Side chains at the interface of a nanobody and a Deinococcus regulator

The starting design is a nanobody set against a largely helical surface of its target, a helix-turn-helix transcriptional regulator from Deinococcus. All structures and binding changes described here are computed predictions, not observations.

Target sequence: MSVKRRSSALSIQEVQYLERLGAHIRALRQAHELGLDELADRAGLHRTHLWKIEKGQLNAGAISYVRLASQLGVAPGELFPAFPLPPDQAQREPS

Starting nanobody: QVKLEESGGGSVQTGGSLRLTCAASGRLSDFFWVGWFRQAPGKEREFVSGIFWSSGGRGYADSVKGRFTISRDNAKNTVDLQMNSLKPEDTAIYYCAAIAPSASGGGFDALLYWGQGTQVTVSS

The predicted pose of the binder on its target:
């Protein structure tokens, strides 16, 4: 008999989702011409946490994303891509 | 390579309307987000409006809410910015920007593309 608590480890789809979300946040930050430290300060986040968020390496709390959305000019619910990610994002076109 | 082309700029009197269009060459179905930024002479570039390509979710800067409307046309691969009740402070070069995925570096990354800009001038 094997009894395990449900793991807190993320699935492949969830890891990919966080990477897409983070890349989107980073691209919006760059479009606003904001440095990492400046956005982190405005959003009330540590610089290291924002860096990890942008790399998809941190599953941050909902309030962190709300704060980022506010500073980046998007509504909080509109920061988040569809889940699961659409298949066309990961596909290479055949040559 | 994605290229963005803005159109619809011009001169208009206060209270007038203009419609900007951003068209892309290449695969717009790959975009996460398309939006507009503007830059007046001697000022920093500022966010105006944006739209998520797949969901249609929209955002607006406070200074344009209620006057500007962003929309997309999936069939034409375009994003439009309808600008109503224009004011002299809306005078700027308006840039289309797009955020698309990139597979560079072995992960889910994103690239930011810019159009060349279109002038909007609002006279009193």
């Amino acid at each position: 008999m094997s009894v395990k608590r449900r793991s807190s480890a993320l699935s492949i789809q969830e890891v990919q989702y966080l990477e897409r979300l983070g890349a989107h946040i980073r691209a919006l930050r760059q479009a606003h011409e904001l440095g990492l430290d400046e956005l982190a300060d405005r959003a009330g986040l540590h610089r290291t946490h924002l860096w990890k968020i942008e790399k998809g390496q941190l599953n941050a709390g909902a309030i962190s994303y709300v704060r980022l959305a506010s500073q980046l000019g998007v509504a909080p619910g509109e920061l988040f891509p569809a889940f699961p990610l659409p298949p066309d994002q990961a596909q290479r076109e055949p040559s | 390579q994605v290229k963005l082309e803005e159109s619809g700029g011009g001169s208009v009197q206060t209270g007038g309307s203009l419609r900007l269009t951003c068209a892309a060459s290449g695969r717009l179905s790959d975009f996460f987000w398309v939006g507009w930024f503007r830059q007046a002479p001697g000022k920093e570039r500022e966010f105006v409006s944006g739209i998520f390509w797949s969901s249609g979710g929209r955002g607006y800067a406070d200074s344009v809410k209620g006057r500007f409307t962003i929309s997309r046309d999936n069939a034409k691969n375009t994003v439009d910015l309808q600008m109503n009740s224009l004011k002299p402070e809306d005078t700027a070069i308006y840039y289309c920007a797009a955020i698309a995925p990139s597979a560079s570096g072995g992960g889910f990354d994103a690239l930011l593309y810019w159009g060349q800009g279109t002038q909007v001038t609002v006279s009193s």

Numbering runs sequentially along each chain, without an antibody scheme. The binder's CDR3 loop follows one target helix: F108 lies against target Q16 and E19, D109 forms a salt bridge with target R26, and A110, I99 and L112 cover target A23 through A31. W33 in CDR1 meets target L28, while F52 and R58 in CDR2 reach target E78. Framework residues F37, R45, F47 and W114 gather around target A31, H32 and E33. Each candidate is made from, and compared with, the working design, the best so far.

The first candidate carries R58K in CDR2 and I99L in CDR3, and is predicted to bind far less readily. R58 had a backbone hydrogen bond with target E78, and I99 rested on target A27 and L28. The candidate has no reliable placement. Both replacements keep chemical class but alter shape, so fit may matter at either site.

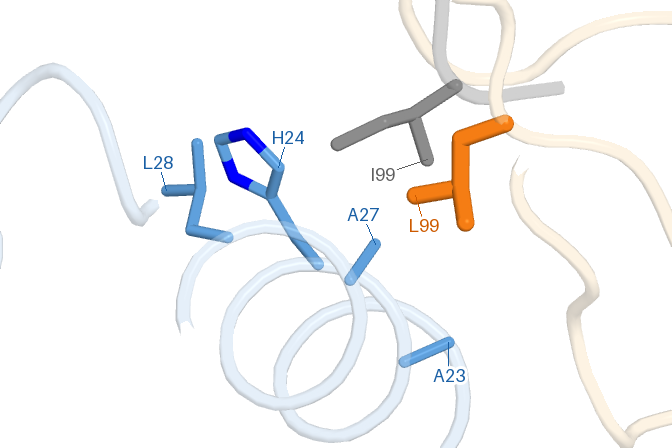
I99L beside target A23, H24, A27 and L28, with the old side chain gray, the new one orange and target residues blue. The close-ups each come from a single predicted structure, whose polar contacts are dashed; the text goes by what most predictions agree on, which may be fewer bonds.

F32L in CDR1 weakens predicted affinity. It trades an aromatic ring for a smaller, branched side chain. F32 has no persistent target contact and the new complex is uncertain, so contacts do not explain the loss.

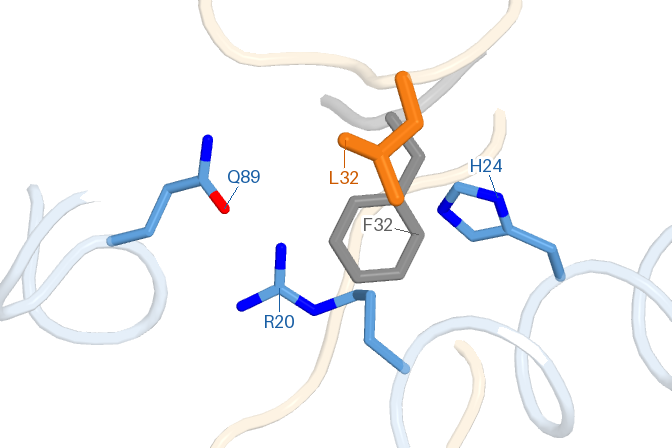
F32L with target R20, H24 and Q89.

Combining R27K in CDR1 with I99L and L112I in CDR3 brings a large predicted affinity loss. R27 had no stable partner, but I99 and L112 together covered target A27, L28, Q30 and A31. No dependable binding arrangement emerges. Exchanging leucine and isoleucine moves a branch point, which could spoil close packing against the helix.

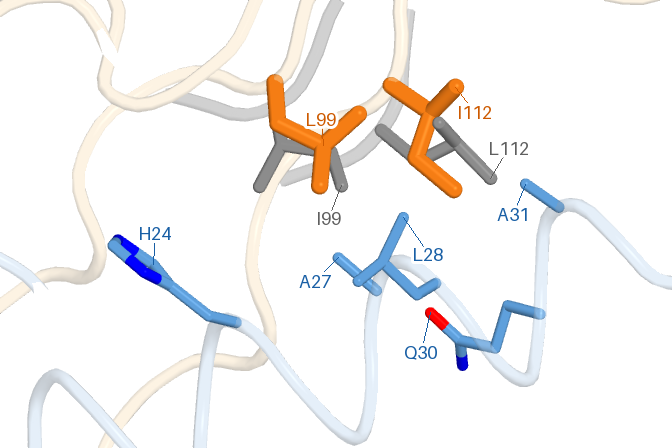
L112I and I99L with target A27, L28, Q30 and A31.

The CDR3 pair F108Y and D109E is about affinity-neutral in the model. Of the phenylalanine's contacts with target Q16, E19, L85 and A90, tyrosine retains only E19. Glutamate keeps the negative charge but is longer, and the salt bridge to target R26 disappears. That bridge seems dispensable in this setting. The starting design remains the working design.

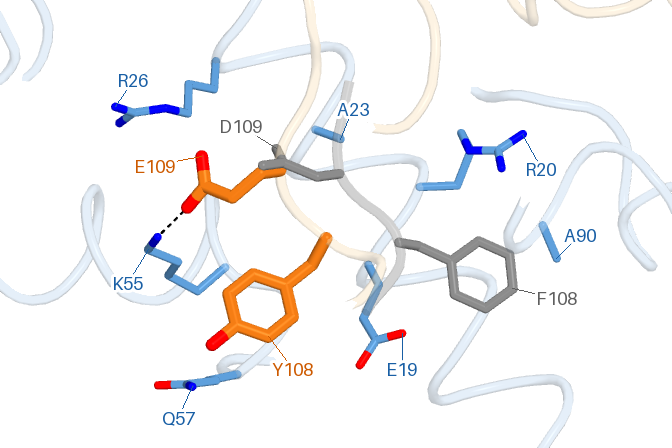
F108Y and D109E with target E19, R20, A23, R26 and A90.

With D30Y and F32W in CDR1 and F108Y in CDR3, the binder is predicted to bind far more readily. Both CDR1 positions acquire partners: Y30 meets target A90, and W32 lies against target R20, A23 and H24, hydrogen bonding to the histidine. Y108 now only grazes target A23. The binder shifts, bringing F52 onto target F80 and P81. Tryptophan's broad ring and NH donor offer a plausible explanation, though no replacement is tested alone. All three enter the working design.

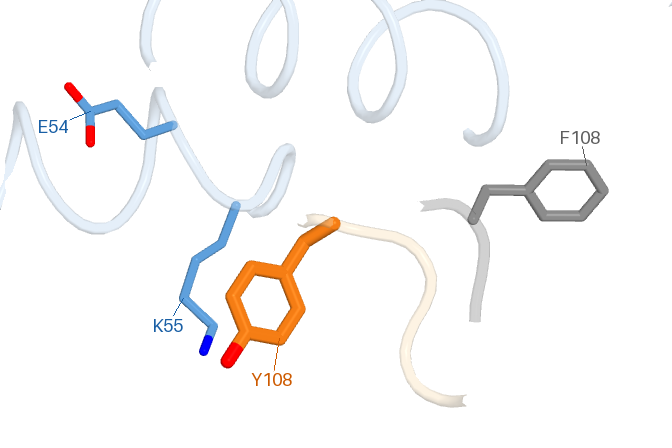
F108Y with target E54 and K55, the old binder laid onto the new pose.

Next, L28T and W33Y in CDR1, with P101T in CDR3, improve predicted affinity. Binder position 28 has no lasting contact before or after. The smaller ring at 33 keeps target L28 but gives up H24, and T101 reaches target R20, where proline had no steady contact. As the binder resettles, W32 leaves target R20 and A23 for L28 and L79. Tyrosine may make room for its neighbor, or removing proline may free the loop. All three are kept.

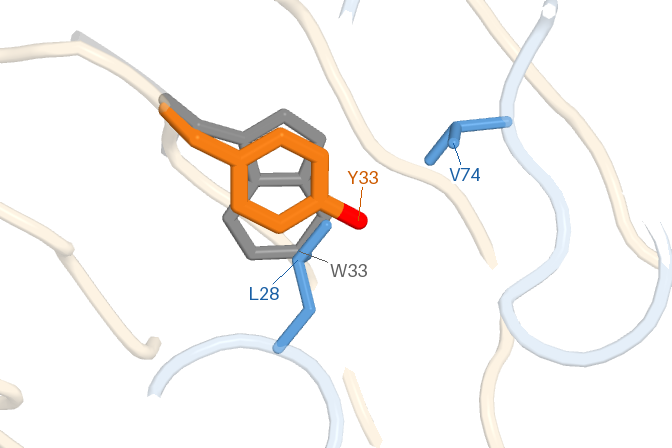
W33Y with target L28 and V74, the old binder laid onto the new pose.

The reversions Y30D and T101P give a predicted affinity loss. Y30 rested on target Q89 and A90, which aspartate only brushes, and proline gives up the contact with target R20. The binder shifts, and W32 leaves target L79. Either reversion could be responsible, and neither is kept.

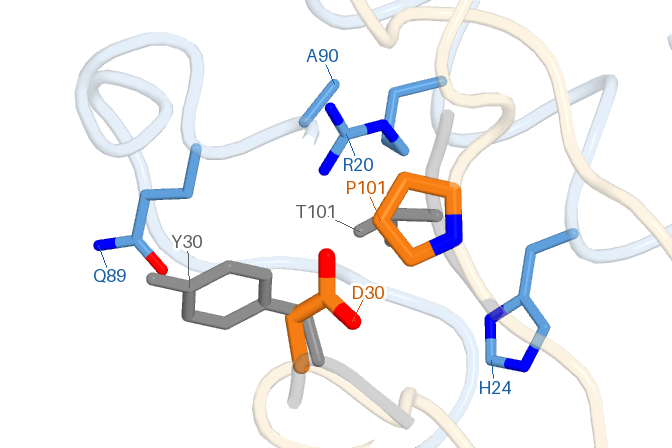
Y30D and T101P with target R20, H24, Q89 and A90.

Y33N in CDR1, with D109P and Y113K in CDR3, is modelled as a strongly affinity-reducing change. It removes the ring lying on target L28 and the charge paired with target R26, while Y113 had no regular partner. The candidate cannot be placed with confidence. Lost hydrophobic cover and proline's constraint on the backbone are both possible causes.

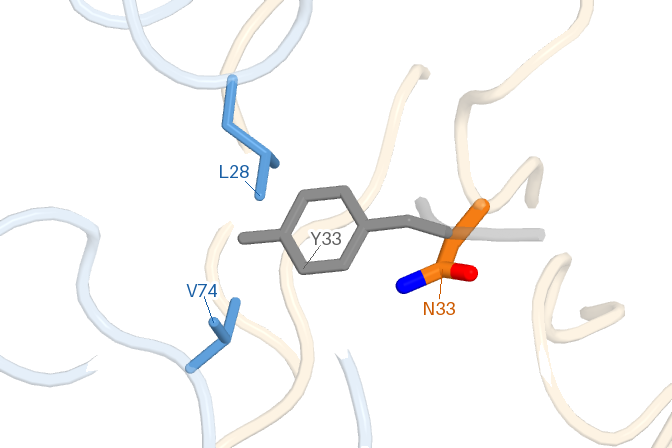
Y33N with target L28 and V74.

With R27H in CDR1, the binder is expected to bind about as before. Arginine only skimmed target E93, and the shorter histidine makes no steady contact, suggesting that this position contributes little here. The working design keeps R27.

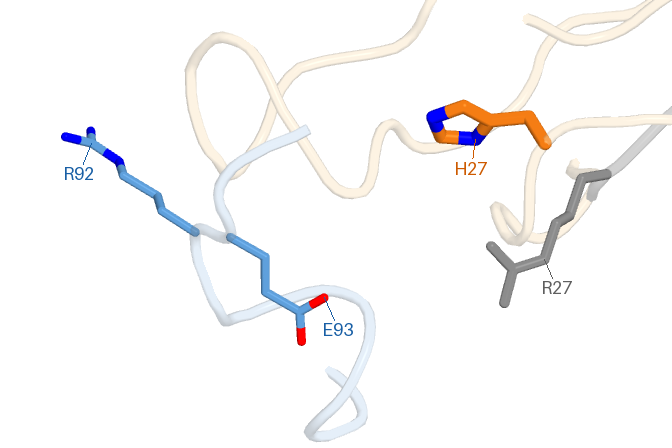
R27H with target R92 and E93.

S55G in CDR2, with I99V and Y113P in CDR3, greatly weakens predicted affinity. S55 hydrogen bonded to target E78, and glycine lacks its hydroxyl. Valine shortens the side chain that covered target A27 and L28, and proline at 113 may distort the base of the loop. Without a trustworthy structure for the candidate, these explanations remain tentative.

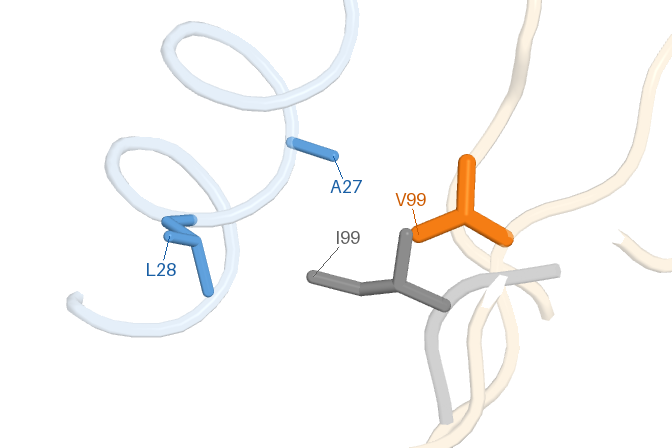
I99V with target A27 and L28.

For W32Q and Y33K in CDR1 with D109Y in CDR3, the prediction is a large affinity loss. The two CDR1 rings covered target H24, L28 and L79, and D109 paired with target R26. The model finds no convincing replacement for this arrangement. Flexible polar side chains are probably poor partners for a leucine-containing patch, although the lost charge may also contribute.

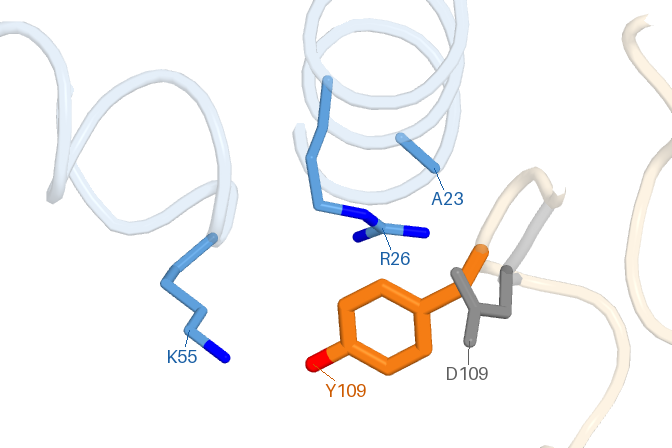
D109Y with target A23, R26 and K55, the variant laid onto the earlier design's pose.

Y108F alone is computed to be about affinity-neutral. Removing the hydroxyl in CDR3 costs a hydrogen bond to target Q16, but the ring still lies against target Q16 and L85. That hydrogen bond therefore appears to add little, perhaps because water can satisfy the same groups. Y108 stays in the working design.

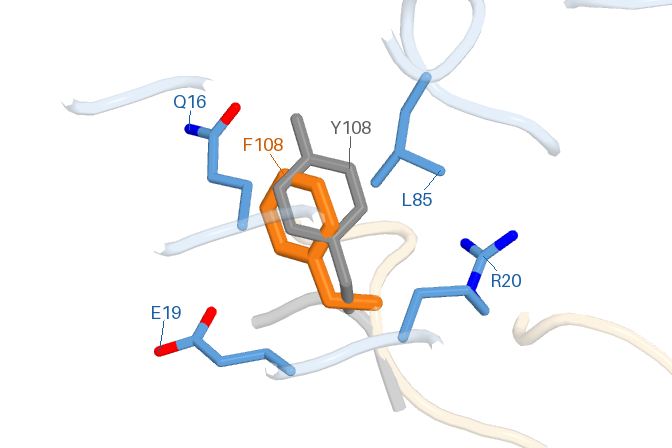
Y108F with target Q16, E19, R20 and L85.

With Y30D and F31L in CDR1, the binder is predicted to bind more readily. Position 30 loses its packing against target Q89 and A90, and position 31 has no consistent contact in either form. Elsewhere, Y108 gains target E19 while W32 loses target L79. These contacts do not readily explain the gain. Y30D fared worse alongside T101P, which hints that the accompanying replacement makes the difference. D30 and L31 are carried forward.

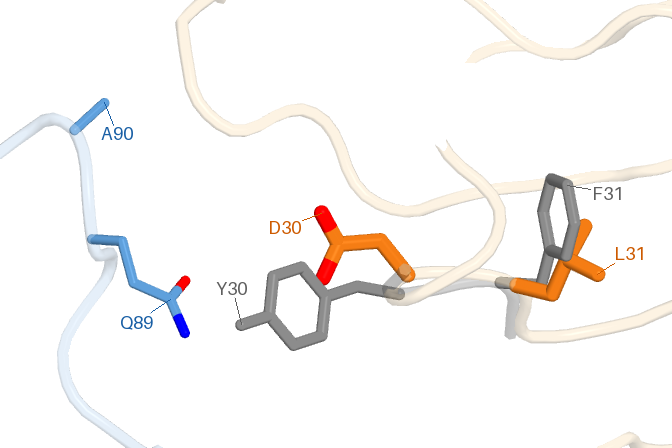
Y30D and F31L with target Q89 and A90.

A103T in CDR3 improves predicted affinity. Alanine scarcely reached target D88, whereas the larger threonine settles against it. Further along the loop, Y108 exchanges packing against target E19 for a backbone hydrogen bond, and D109 gains a backbone hydrogen bond with target R20. The gain belongs to this single replacement, which may act both by filling space and by reseating the loop. T103 joins the working design.

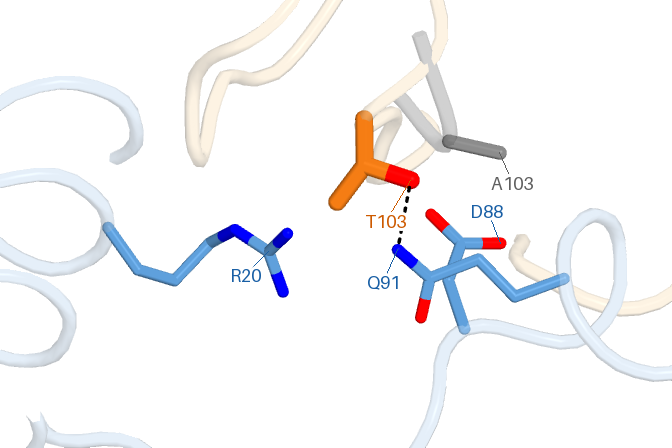
A103T with target R20, D88 and Q91, the old binder laid onto the new pose.

S29R in CDR1, with Y108F and L112F in CDR3, brings a large predicted affinity loss. Position 29 loses a faint contact with target Q89. F112 adds target A27 to the leucine's Q30 and A31, but the binder shifts. Residue 108 leaves target Q16, E19 and L85 for A23 and H24, D109 loses its bonds to target R20 and R26, and A110 comes off target A23. Since Y108F was neutral earlier, the bulk of F112 is a reasonable suspect, though the surrounding sequence has changed since then.

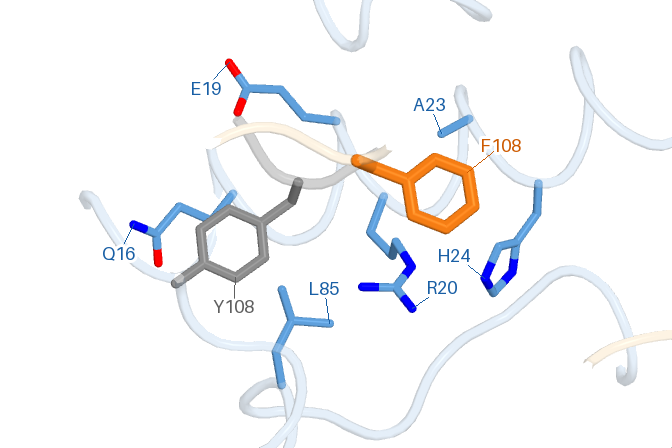
Y108F with target Q16, E19, R20, A23, H24 and L85.

The combination of W32F in CDR1, F52V in CDR2 and T101Y in CDR3 is strongly affinity-reducing in the model. F32 keeps target H24 but loses L28, and V52 keeps target E78 but loses V74. Y101 touches target H24 as well as R20, yet CDR3 loses backbone hydrogen bonds with target E19, R20 and R26. The smaller side chains may leave hydrophobic surface uncovered while the larger one displaces the loop.

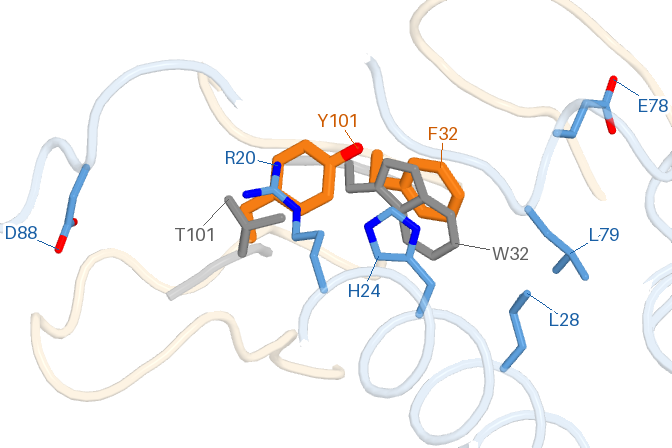
W32F and T101Y with target R20, H24, L28 and L79.

The best design overall is the one completed by A103T, and its predicted binding is far better than at the start, with a confidently modelled interface. It carries L28T, F31L, F32W, W33Y, P101T, A103T and F108Y.

Final nanobody: QVKLEESGGGSVQTGGSLRLTCAASGRTSDLWYVGWFRQAPGKEREFVSGIFWSSGGRGYADSVKGRFTISRDNAKNTVDLQMNSLKPEDTAIYYCAAIATSTSGGGYDALLYWGQGTQVTVSS

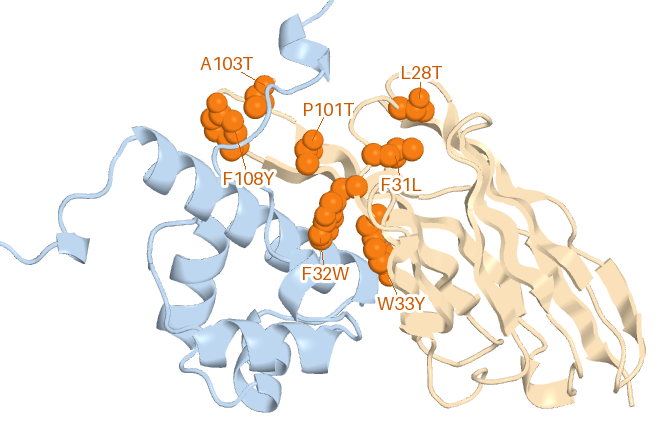
The final complex, with the target pale blue, the binder pale orange and side chains that differ from the start as orange spheres.

Against this target, the predictions favor aromatic cover around target H24 and L28, supplied by binder W32 and Y33, with binder F52 and S55 beside target E78. Along the main helix they favor branched aliphatic side chains, I99 and L112, and a small A110, while the untested framework residues F37, R45, F47 and W114 surround the helix end. Threonine is favored at binder position 103 and, less certainly, at 101. Position 108 can accept tyrosine or phenylalanine, and aspartate at 109 complements target R26, although that salt bridge is not always needed.

The predictions disfavor candidates that shrink the ring at binder position 32 or 52, put nonaromatic polar residues at 32 or 33, reshape 99 or 112, or introduce proline into CDR3. Most of these cautions rest on combined replacements, so they apply more firmly to the combinations than to any single residue.